Designing an antibody Fv against a bacterial DUF7716 domain-containing protein

Target (residues written without a prefix): MNSANFKHKIYLIEDFIQLVKQKIERSEKYDPTFFYAIYTKEDSLFLGQKILISNTVSVSDDDSEIYPEDVIAHRFSYSCSDENIQDVIDLAIQQKPNATDGELVHALNHYLEKDNFLDLN

Starting Fv (heavy chain H: and light chain L:, each numbered sequentially): VH: QVQLQQSGAELVKPGASVKLSCTPSGFPLTGRPMQWVKQRPEQGLEWIGRIVPRYGEIKYDPKFQGKATITADTSSNTAYLQLSSLTSEDTAVYYCASNKYPGYGGSFFYYWGQGTTVTVSS VL: DIEMTQSPSSLGVSVGEKVTMSCKSSQNLLDEQKGKNRLAWYQQKPGQSPKLLIYWASTRYSGVPDRFTGTGSGTDFTLTISSVKAEDLAVYYCQQGYKVRATFGAGTKLELK

Co-folded model of the target and the binder:
Amino acid sequence: MNSANFKHKIYLIEDFIQLVKQKIERSEKYDPTFFYAIYTKEDSLFLGQKILISNTVSVSDDDSEIYPEDVIAHRFSYSCSDENIQDVIDLAIQQKPNATDGELVHALNHYLEKDNFLDLN
Amino acid sequence: QVQLQQSGAELVKPGASVKLSCTPSGFPLTGRPMQWVKQRPEQGLEWIGRIVPRYGEIKYDPKFQGKATITADTSSNTAYLQLSSLTSEDTAVYYCASNKYPGYGGSFFYYWGQGTTVTVSS
Amino acid sequence: DIEMTQSPSSLGVSVGEKVTMSCKSSQNLLDEQKGKNRLAWYQQKPGQSPKLLIYWASTRYSGVPDRFTGTGSGTDFTLTISSVKAEDLAVYYCQQGYKVRATFGAGTKLELK
Repeated sequence: MNSANFKHKIYLIEDFIQLVKQKIERSEKYDPTFFYAIYTKEDSLFLGQKILISNTVSVSDDDSEIYPEDVIAHRFSYSCSDENIQDVIDLAIQQKPNATDGELVHALNHYLEKDNFLDLN
Repeated sequence: QVQLQQSGAELVKPGASVKLSCTPSGFPLTGRPMQWVKQRPEQGLEWIGRIVPRYGEIKYDPKFQGKATITADTSSNTAYLQLSSLTSEDTAVYYCASNKYPGYGGSFFYYWGQGTTVTVSS
Repeated sequence: DIEMTQSPSSLGVSVGEKVTMSCKSSQNLLDEQKGKNRLAWYQQKPGQSPKLLIYWASTRYSGVPDRFTGTGSGTDFTLTISSVKAEDLAVYYCQQGYKVRATFGAGTKLELK
């Protein structure tokens, strides 16, 4: 993808992970239109889960958080940032190039829970 | 396992400036907001502001506008709090704090640095 | 600004007593999308950094003993220590996380009688 048309869509988490592995959901140059966040309806991540990819949270003039309209409309909640999933998946694939989608989801949950990276070896 | 390592104590004169640092271990600075909190001796906690380094967003409590400057250097994985035109009212312990959950709005302060004591002596 | 009012400012207690302290906010802290209240409690022992005890009004942080219980909703919140231990002697702060600009209560100091 050479534009930010991947946003405002619901994915199965494993399908979005394929985009992340291929790095096609991010720009090589600084381009804020590629910034995104991951939204879920559950407290943890799992295979087959539907996730919403949308814009980042913004802040109003009165210091309130403003969630994207599609997030509100579909009643999703914030899960993690683009950088979080990008860093976790990149490191996991570097450790284990043939990591399964299950292992990748587990690594991401570990990072979000423990604030460190899972060793897949 | 997560630690926020803060710079050492500062003894400074009125009118000077000081720059405090906070370096997380176990995660990149860009992964979540970094907050700053002031506590004067035997007093409560005052939120100074926060930075969201990934998006370059900074917010201050109005009380600290012009007093505090929050920056981040992602290459050194370090956030900074600069205090200018120091007076005795700036004598305090300054904490950095971050969220555990990597949310943009980050509501709660899960991790706290050890604090940096700034003493402004006349 | 969301004002946070804690009471009492201090409490004298004996080891083993039940302790209750109050935190009131000037506005409703319910996050309607999450269905949870954006309130936290912190413990600060002398010479130490604050430590998170309770978040989302009633969820204990990892490693926090069962004797600490957070309750309440909307604008009225309570921290209860069911049987005080000597190690619980500290200042307890509530904090609203509803706005980006966080505000803290003035604290409740727990002291031995």

All structures and binding changes here are computer predictions, not laboratory measurements.

What happens when the starting design receives H:Y101->K in CDR-H3 and L:Q33->L in CDR-L1?

Result: Predicted binding is essentially unchanged, and the start remains the current lead. H:Y101 has no stable partner, and the lysine only grazes S79. The leucine trades a hydrogen bond to the F76 backbone for packing against R75, while H:P102 loses touch with L112.

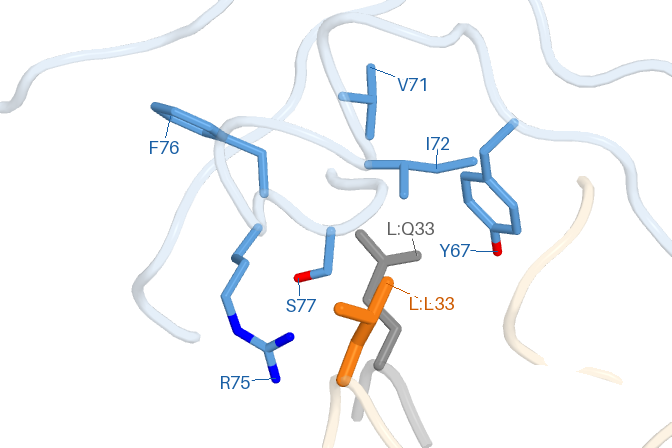
L:Q33->L near Y67, R75 and F76, with the old side chain gray, the new one orange and target residues blue. These views use one predicted model apiece and draw its polar contacts as dashes; some don't hold up in repeat predictions, and the text doesn't count them.

How does a mutant with H:Y55->F in CDR-H2 and H:K100->L in CDR-H3 fare?

Result: Predicted affinity falls, and the pair is dropped. The mutant cannot be placed reliably on the target. Phenylalanine lacks the hydroxyl that H:Y55 offers D82, and leucine lacks the amine that H:K100 offers the E113 backbone, so either loss could contribute.

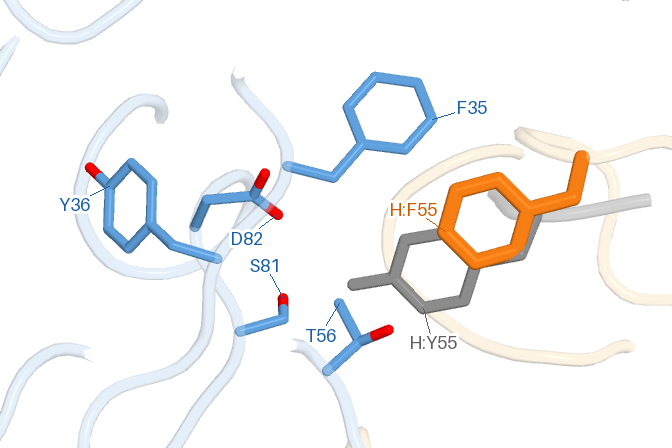
H:Y55->F with F35, T56 and D82.

What about H:G26->N in CDR-H1 with L:R101->Y in CDR-L3?

Result: The pair is predicted to be harmless, but the lead stays as it is. H:26 is peripheral with either residue. The tyrosine gives up a salt bridge to D63 yet still lies against it, which may partly compensate.

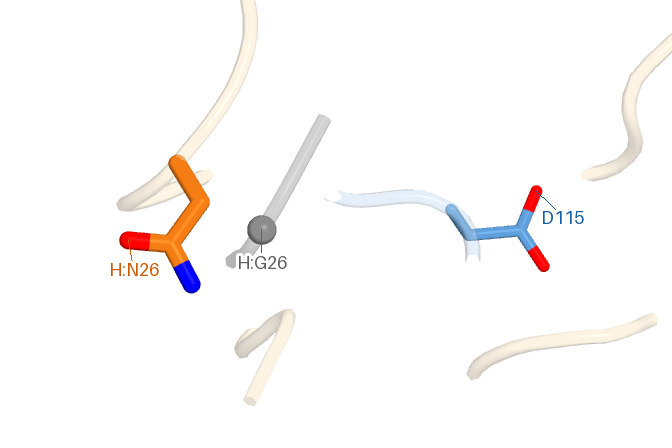
H:G26->N beside D115.

What follows from combining H:T30->Y in CDR-H1 with H:Y101->K?

Result: Predicted binding is improved, and this mutant becomes the current lead. H:30 loses its hydrogen bond to E83 and only brushes the target. H:K101 now rests against Y111 and L112, probably through its long hydrocarbon stem. The H:P102 backbone gains a hydrogen bond to N84, while H:Y55 loses its bond to D82. The lysine brought no gain in the first mutant, so its value may depend on context.

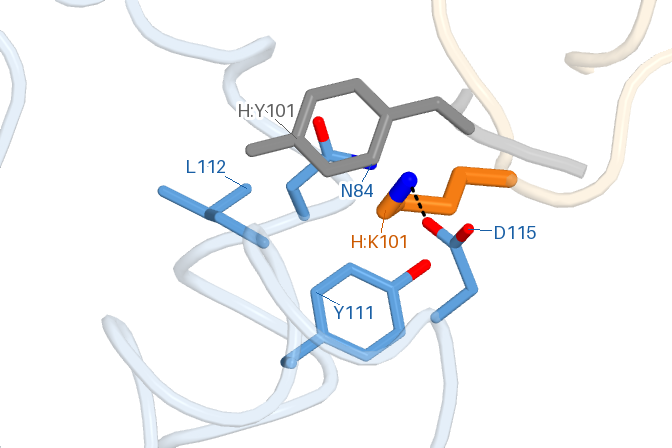
H:Y101->K with N84, Y111, L112 and D115, the old binder overlaid on the new pose.

On this lead, what do H:K100->L and L:Q33->L do together?

Result: Predicted affinity rises, and both are carried forward. H:100 lies against D115 before and after. L:33 loses a backbone hydrogen bond to S77 but now touches R75 as well as Y67, whose stem and ring plausibly suit leucine. Neither mutation brought a gain in its earlier pairing, and neither can be credited alone.

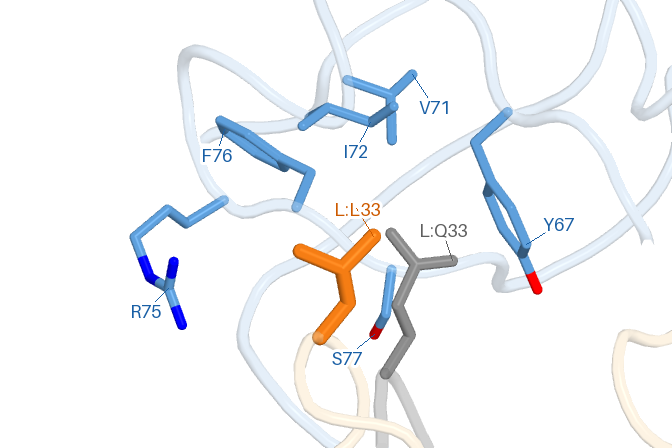
L:Q33->L among Y67, R75, F76 and S77.

Does L:R38->K in CDR-L1 make a difference?

Result: Predicted binding is about the same, and the arginine stays. Both residues form a salt bridge with E65, suggesting that either positive group serves here.

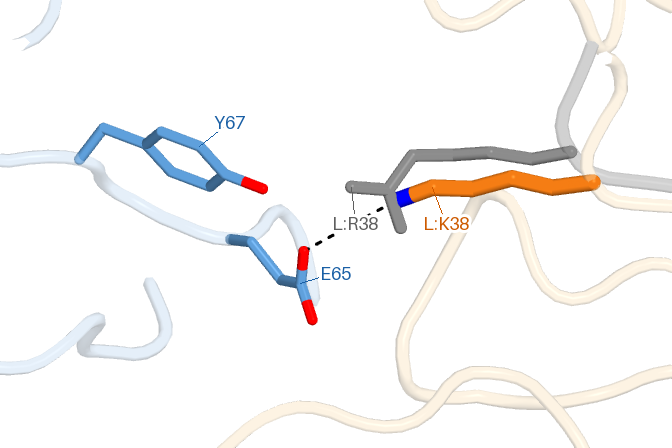
L:R38->K with E65 and Y67.

What is the effect of H:Y30->F with H:Y55->I?

Result: The pair is predicted to be harmful and is discarded. H:30 remains marginal. The smaller isoleucine keeps contact with F35 but loses T56, and the salt bridge from L:R101 to D63 also disappears. Either loss might matter.

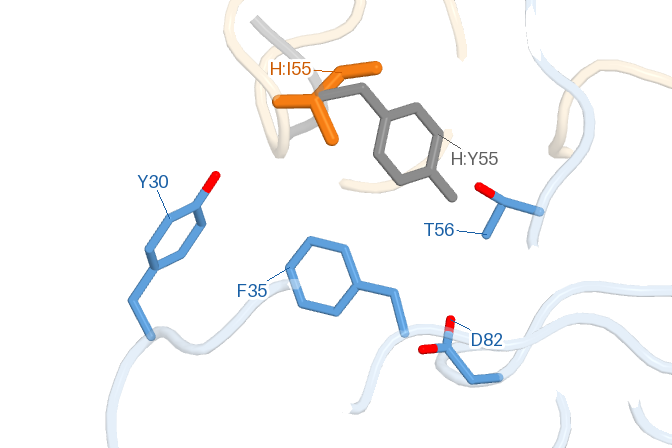
H:Y55->I near the target's Y30, F35, T56 and D82.

How do L:K36->R in CDR-L1 and L:R101->Q affect the lead?

Result: Predicted affinity falls sharply, so neither is kept. The lead has salt bridges from L:K36 to D43 and from L:R101 to D63, while the mutant has no dependable pose. Glutamine removes a charge and shortens the side chain, making it a plausible but unproven cause.

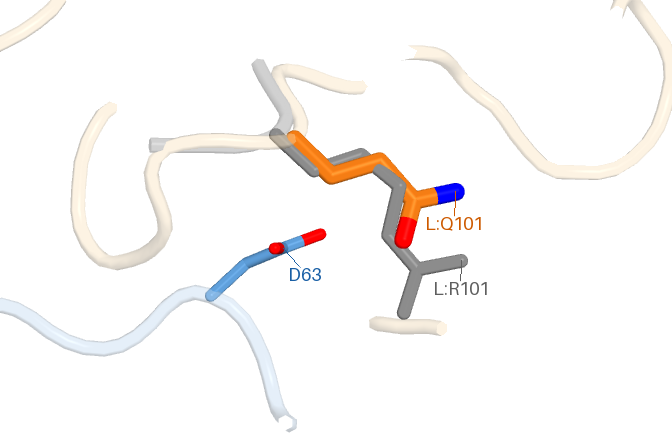
L:R101->Q opposite D63.

What happens with H:K101->W and L:R101->L?

Result: Predicted binding is greatly reduced, and the lead stands. Tryptophan still touches L112 but loses the lysine's hydrogen bond to its backbone. Leucine forms no salt bridge and hardly reaches D63. Since tyrosine kept that contact and was tolerated, reach may matter at L:101 alongside charge.

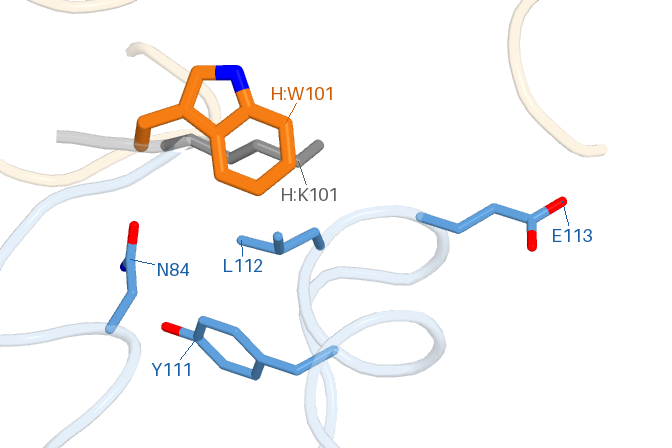
H:K101->W with N84, Y111, L112 and E113.

What comes of H:G31->Y in CDR-H1 with H:S107->R in CDR-H3?

Result: This mutant is predicted to be very harmful and is dropped. The original small residues skim E83 and E65, respectively. Bulky replacements may crowd the interface or distort the loops, but the mutant's pose is too uncertain to tell.

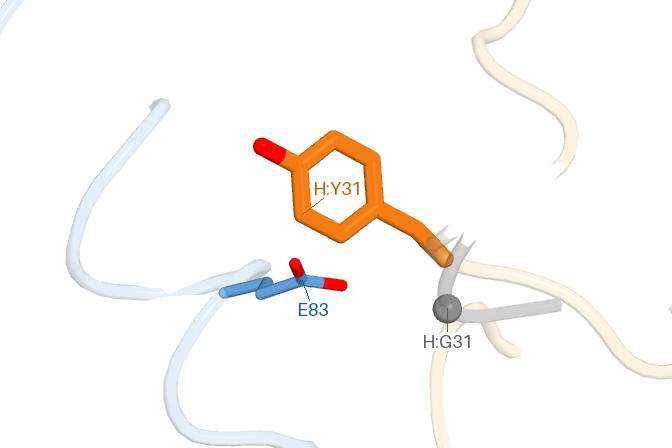
H:G31->Y near E83, with the mutant overlaid on the earlier design's pose.

What does H:K59->R in CDR-H2 do by itself?

Result: The mutation is predicted to be helpful and joins the lead. Both residues lie against V59, hydrogen bond to the S60 backbone and form a salt bridge with D63. These matching contacts do not explain the gain, though arginine's broad guanidinium group may engage the oxygens with better geometry.

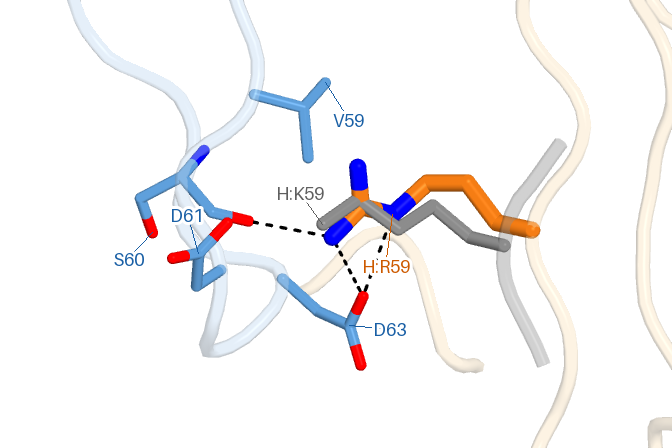
H:K59->R with V59, S60, D61 and D63.

How does the design respond to H:Y55->E with H:P102->G in CDR-H3?

Result: Predicted affinity rises, making this the current lead. Glutamate retains contact with F35, while glycine gives up the proline's backbone hydrogen bonds to S81 and N84. The gains appear in CDR-H1: H:R32 forms salt bridges with E83 and D87, and the H:G31 backbone bonds to E83, which H:R54 releases. A more flexible CDR-H3 may permit this rearrangement, but the two mutations are not tested separately.

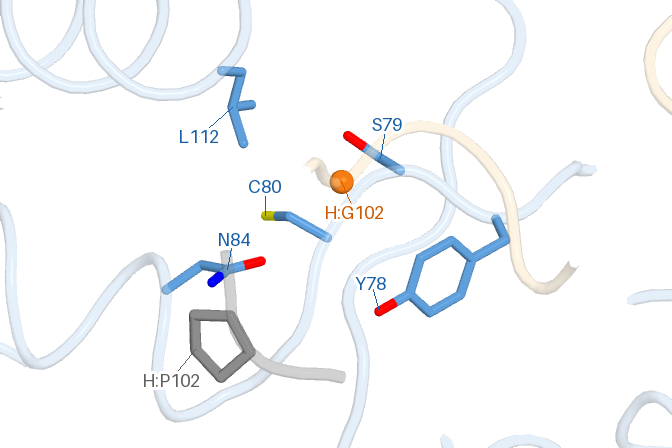
H:P102->G with Y78, N84 and L112, the old binder overlaid on the new pose.

What about H:Y110->L in CDR-H3 together with L:L33->K?

Result: Predicted binding is reduced, and neither is adopted. H:L110 makes firmer contact with D115, but L:K33 loses the leucine's packing against Y67 and R75. A positive charge may be unwelcome beside R75.

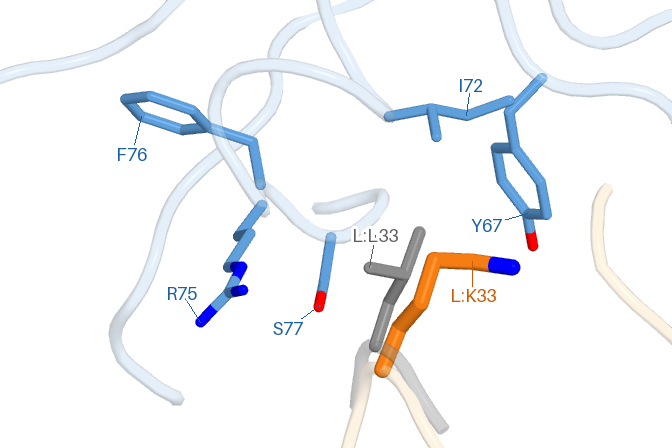
L:L33->K among Y67, R75, F76 and S77.

What follows from H:R59->Y with L:R101->K?

Result: Predicted affinity falls, and both arginines stay. Tyrosine keeps the V59 contact but loses the hydrogen bonds to the V59 and S60 backbone and the salt bridge to D63. L:K101 scarcely meets D63, so keeping the charge does not guarantee keeping the bridge.

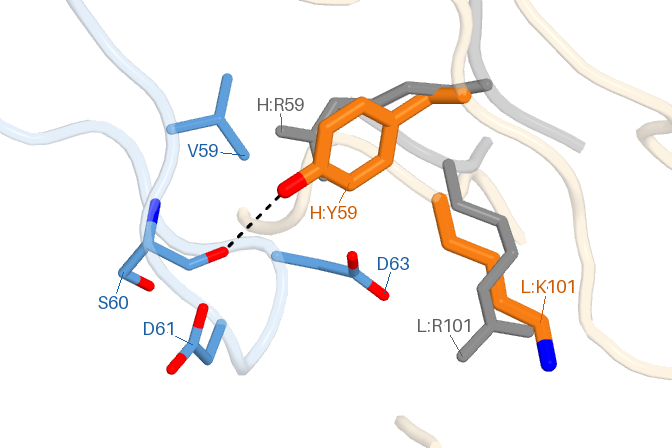
H:R59->Y and L:R101->K around V59, S60, D61 and D63.

How does H:G102->A fare alongside L:K99->Y in CDR-L3?

Result: The combination is predicted to be harmful and is set aside. H:102 makes little contact either way. Tyrosine lies against D63 and S64 but loses the lysine's salt bridge and hydrogen bond to D62, the likelier cost.

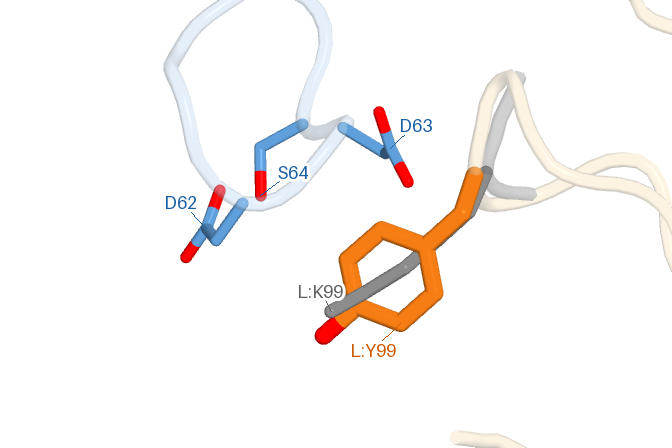
L:K99->Y beside D62, D63 and S64.

What do H:L100->F and L:V100->F in CDR-L3 do?

Result: Predicted binding is reduced, so the lead is retained. H:F100 gains packing against Y111 and D115, and L:F100 preserves the valine's V59 contact and backbone hydrogen bond with D63. However, L:L33 loses contact with Y67, perhaps because the larger rings shift the fit.

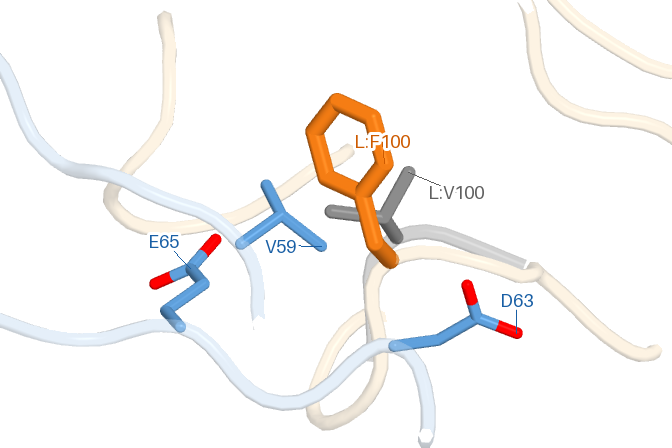
L:V100->F with V59, D63 and E65.

The best design carries H:T30->Y, H:Y55->E, H:K59->R, H:K100->L, H:Y101->K, H:P102->G and L:Q33->L. Its predicted binding is greatly improved over the start, and its interface is modelled with confidence.

Final Fv: VH: QVQLQQSGAELVKPGASVKLSCTPSGFPLYGRPMQWVKQRPEQGLEWIGRIVPREGEIRYDPKFQGKATITADTSSNTAYLQLSSLTSEDTAVYYCASNLKGGYGGSFFYYWGQGTTVTVSS VL: DIEMTQSPSSLGVSVGEKVTMSCKSSQNLLDELKGKNRLAWYQQKPGQSPKLLIYWASTRYSGVPDRFTGTGSGTDFTLTISSVKAEDLAVYYCQQGYKVRATFGAGTKLELK

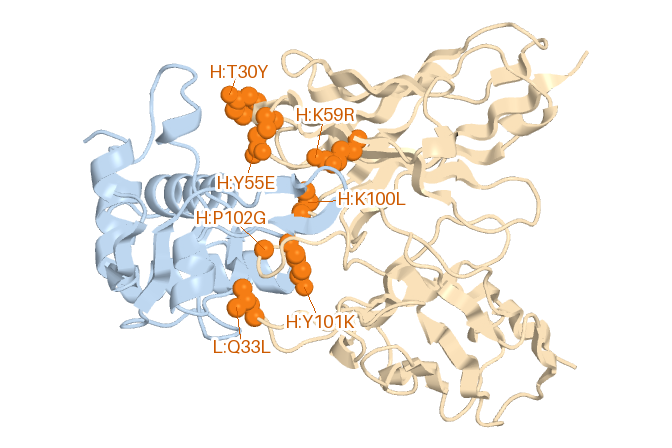
The whole final complex, with the target pale blue, the binder pale orange and side chains that differ from the start as orange spheres.

For this target, the predictions favor positive side chains facing its acidic residues. H:R59 and L:R101 converge on D63, and L:K99 pairs with D62. H:R32 meets E83 and D87, H:R54 meets D82, and L:K36 meets D43. Either arginine or lysine serves at L:38, opposite E65. The only isolated gain is arginine over lysine at H:59, so the other preferences are more tentative.

Around these charges, the predictions favor moderate packing: leucine at L:33 against Y67 and R75, valine at L:100 against V59, and lysine at H:101 against L112 and D115, which H:Y111 also engages. Leucine at H:100 and the pairing of H:E55 with H:G102 complete the preferred set. The predictions argue against weakening the contacts with D62 and D63, placing lysine at L:33, enlarging H:G31 and H:S107 together, or putting phenylalanine at both H:100 and L:100.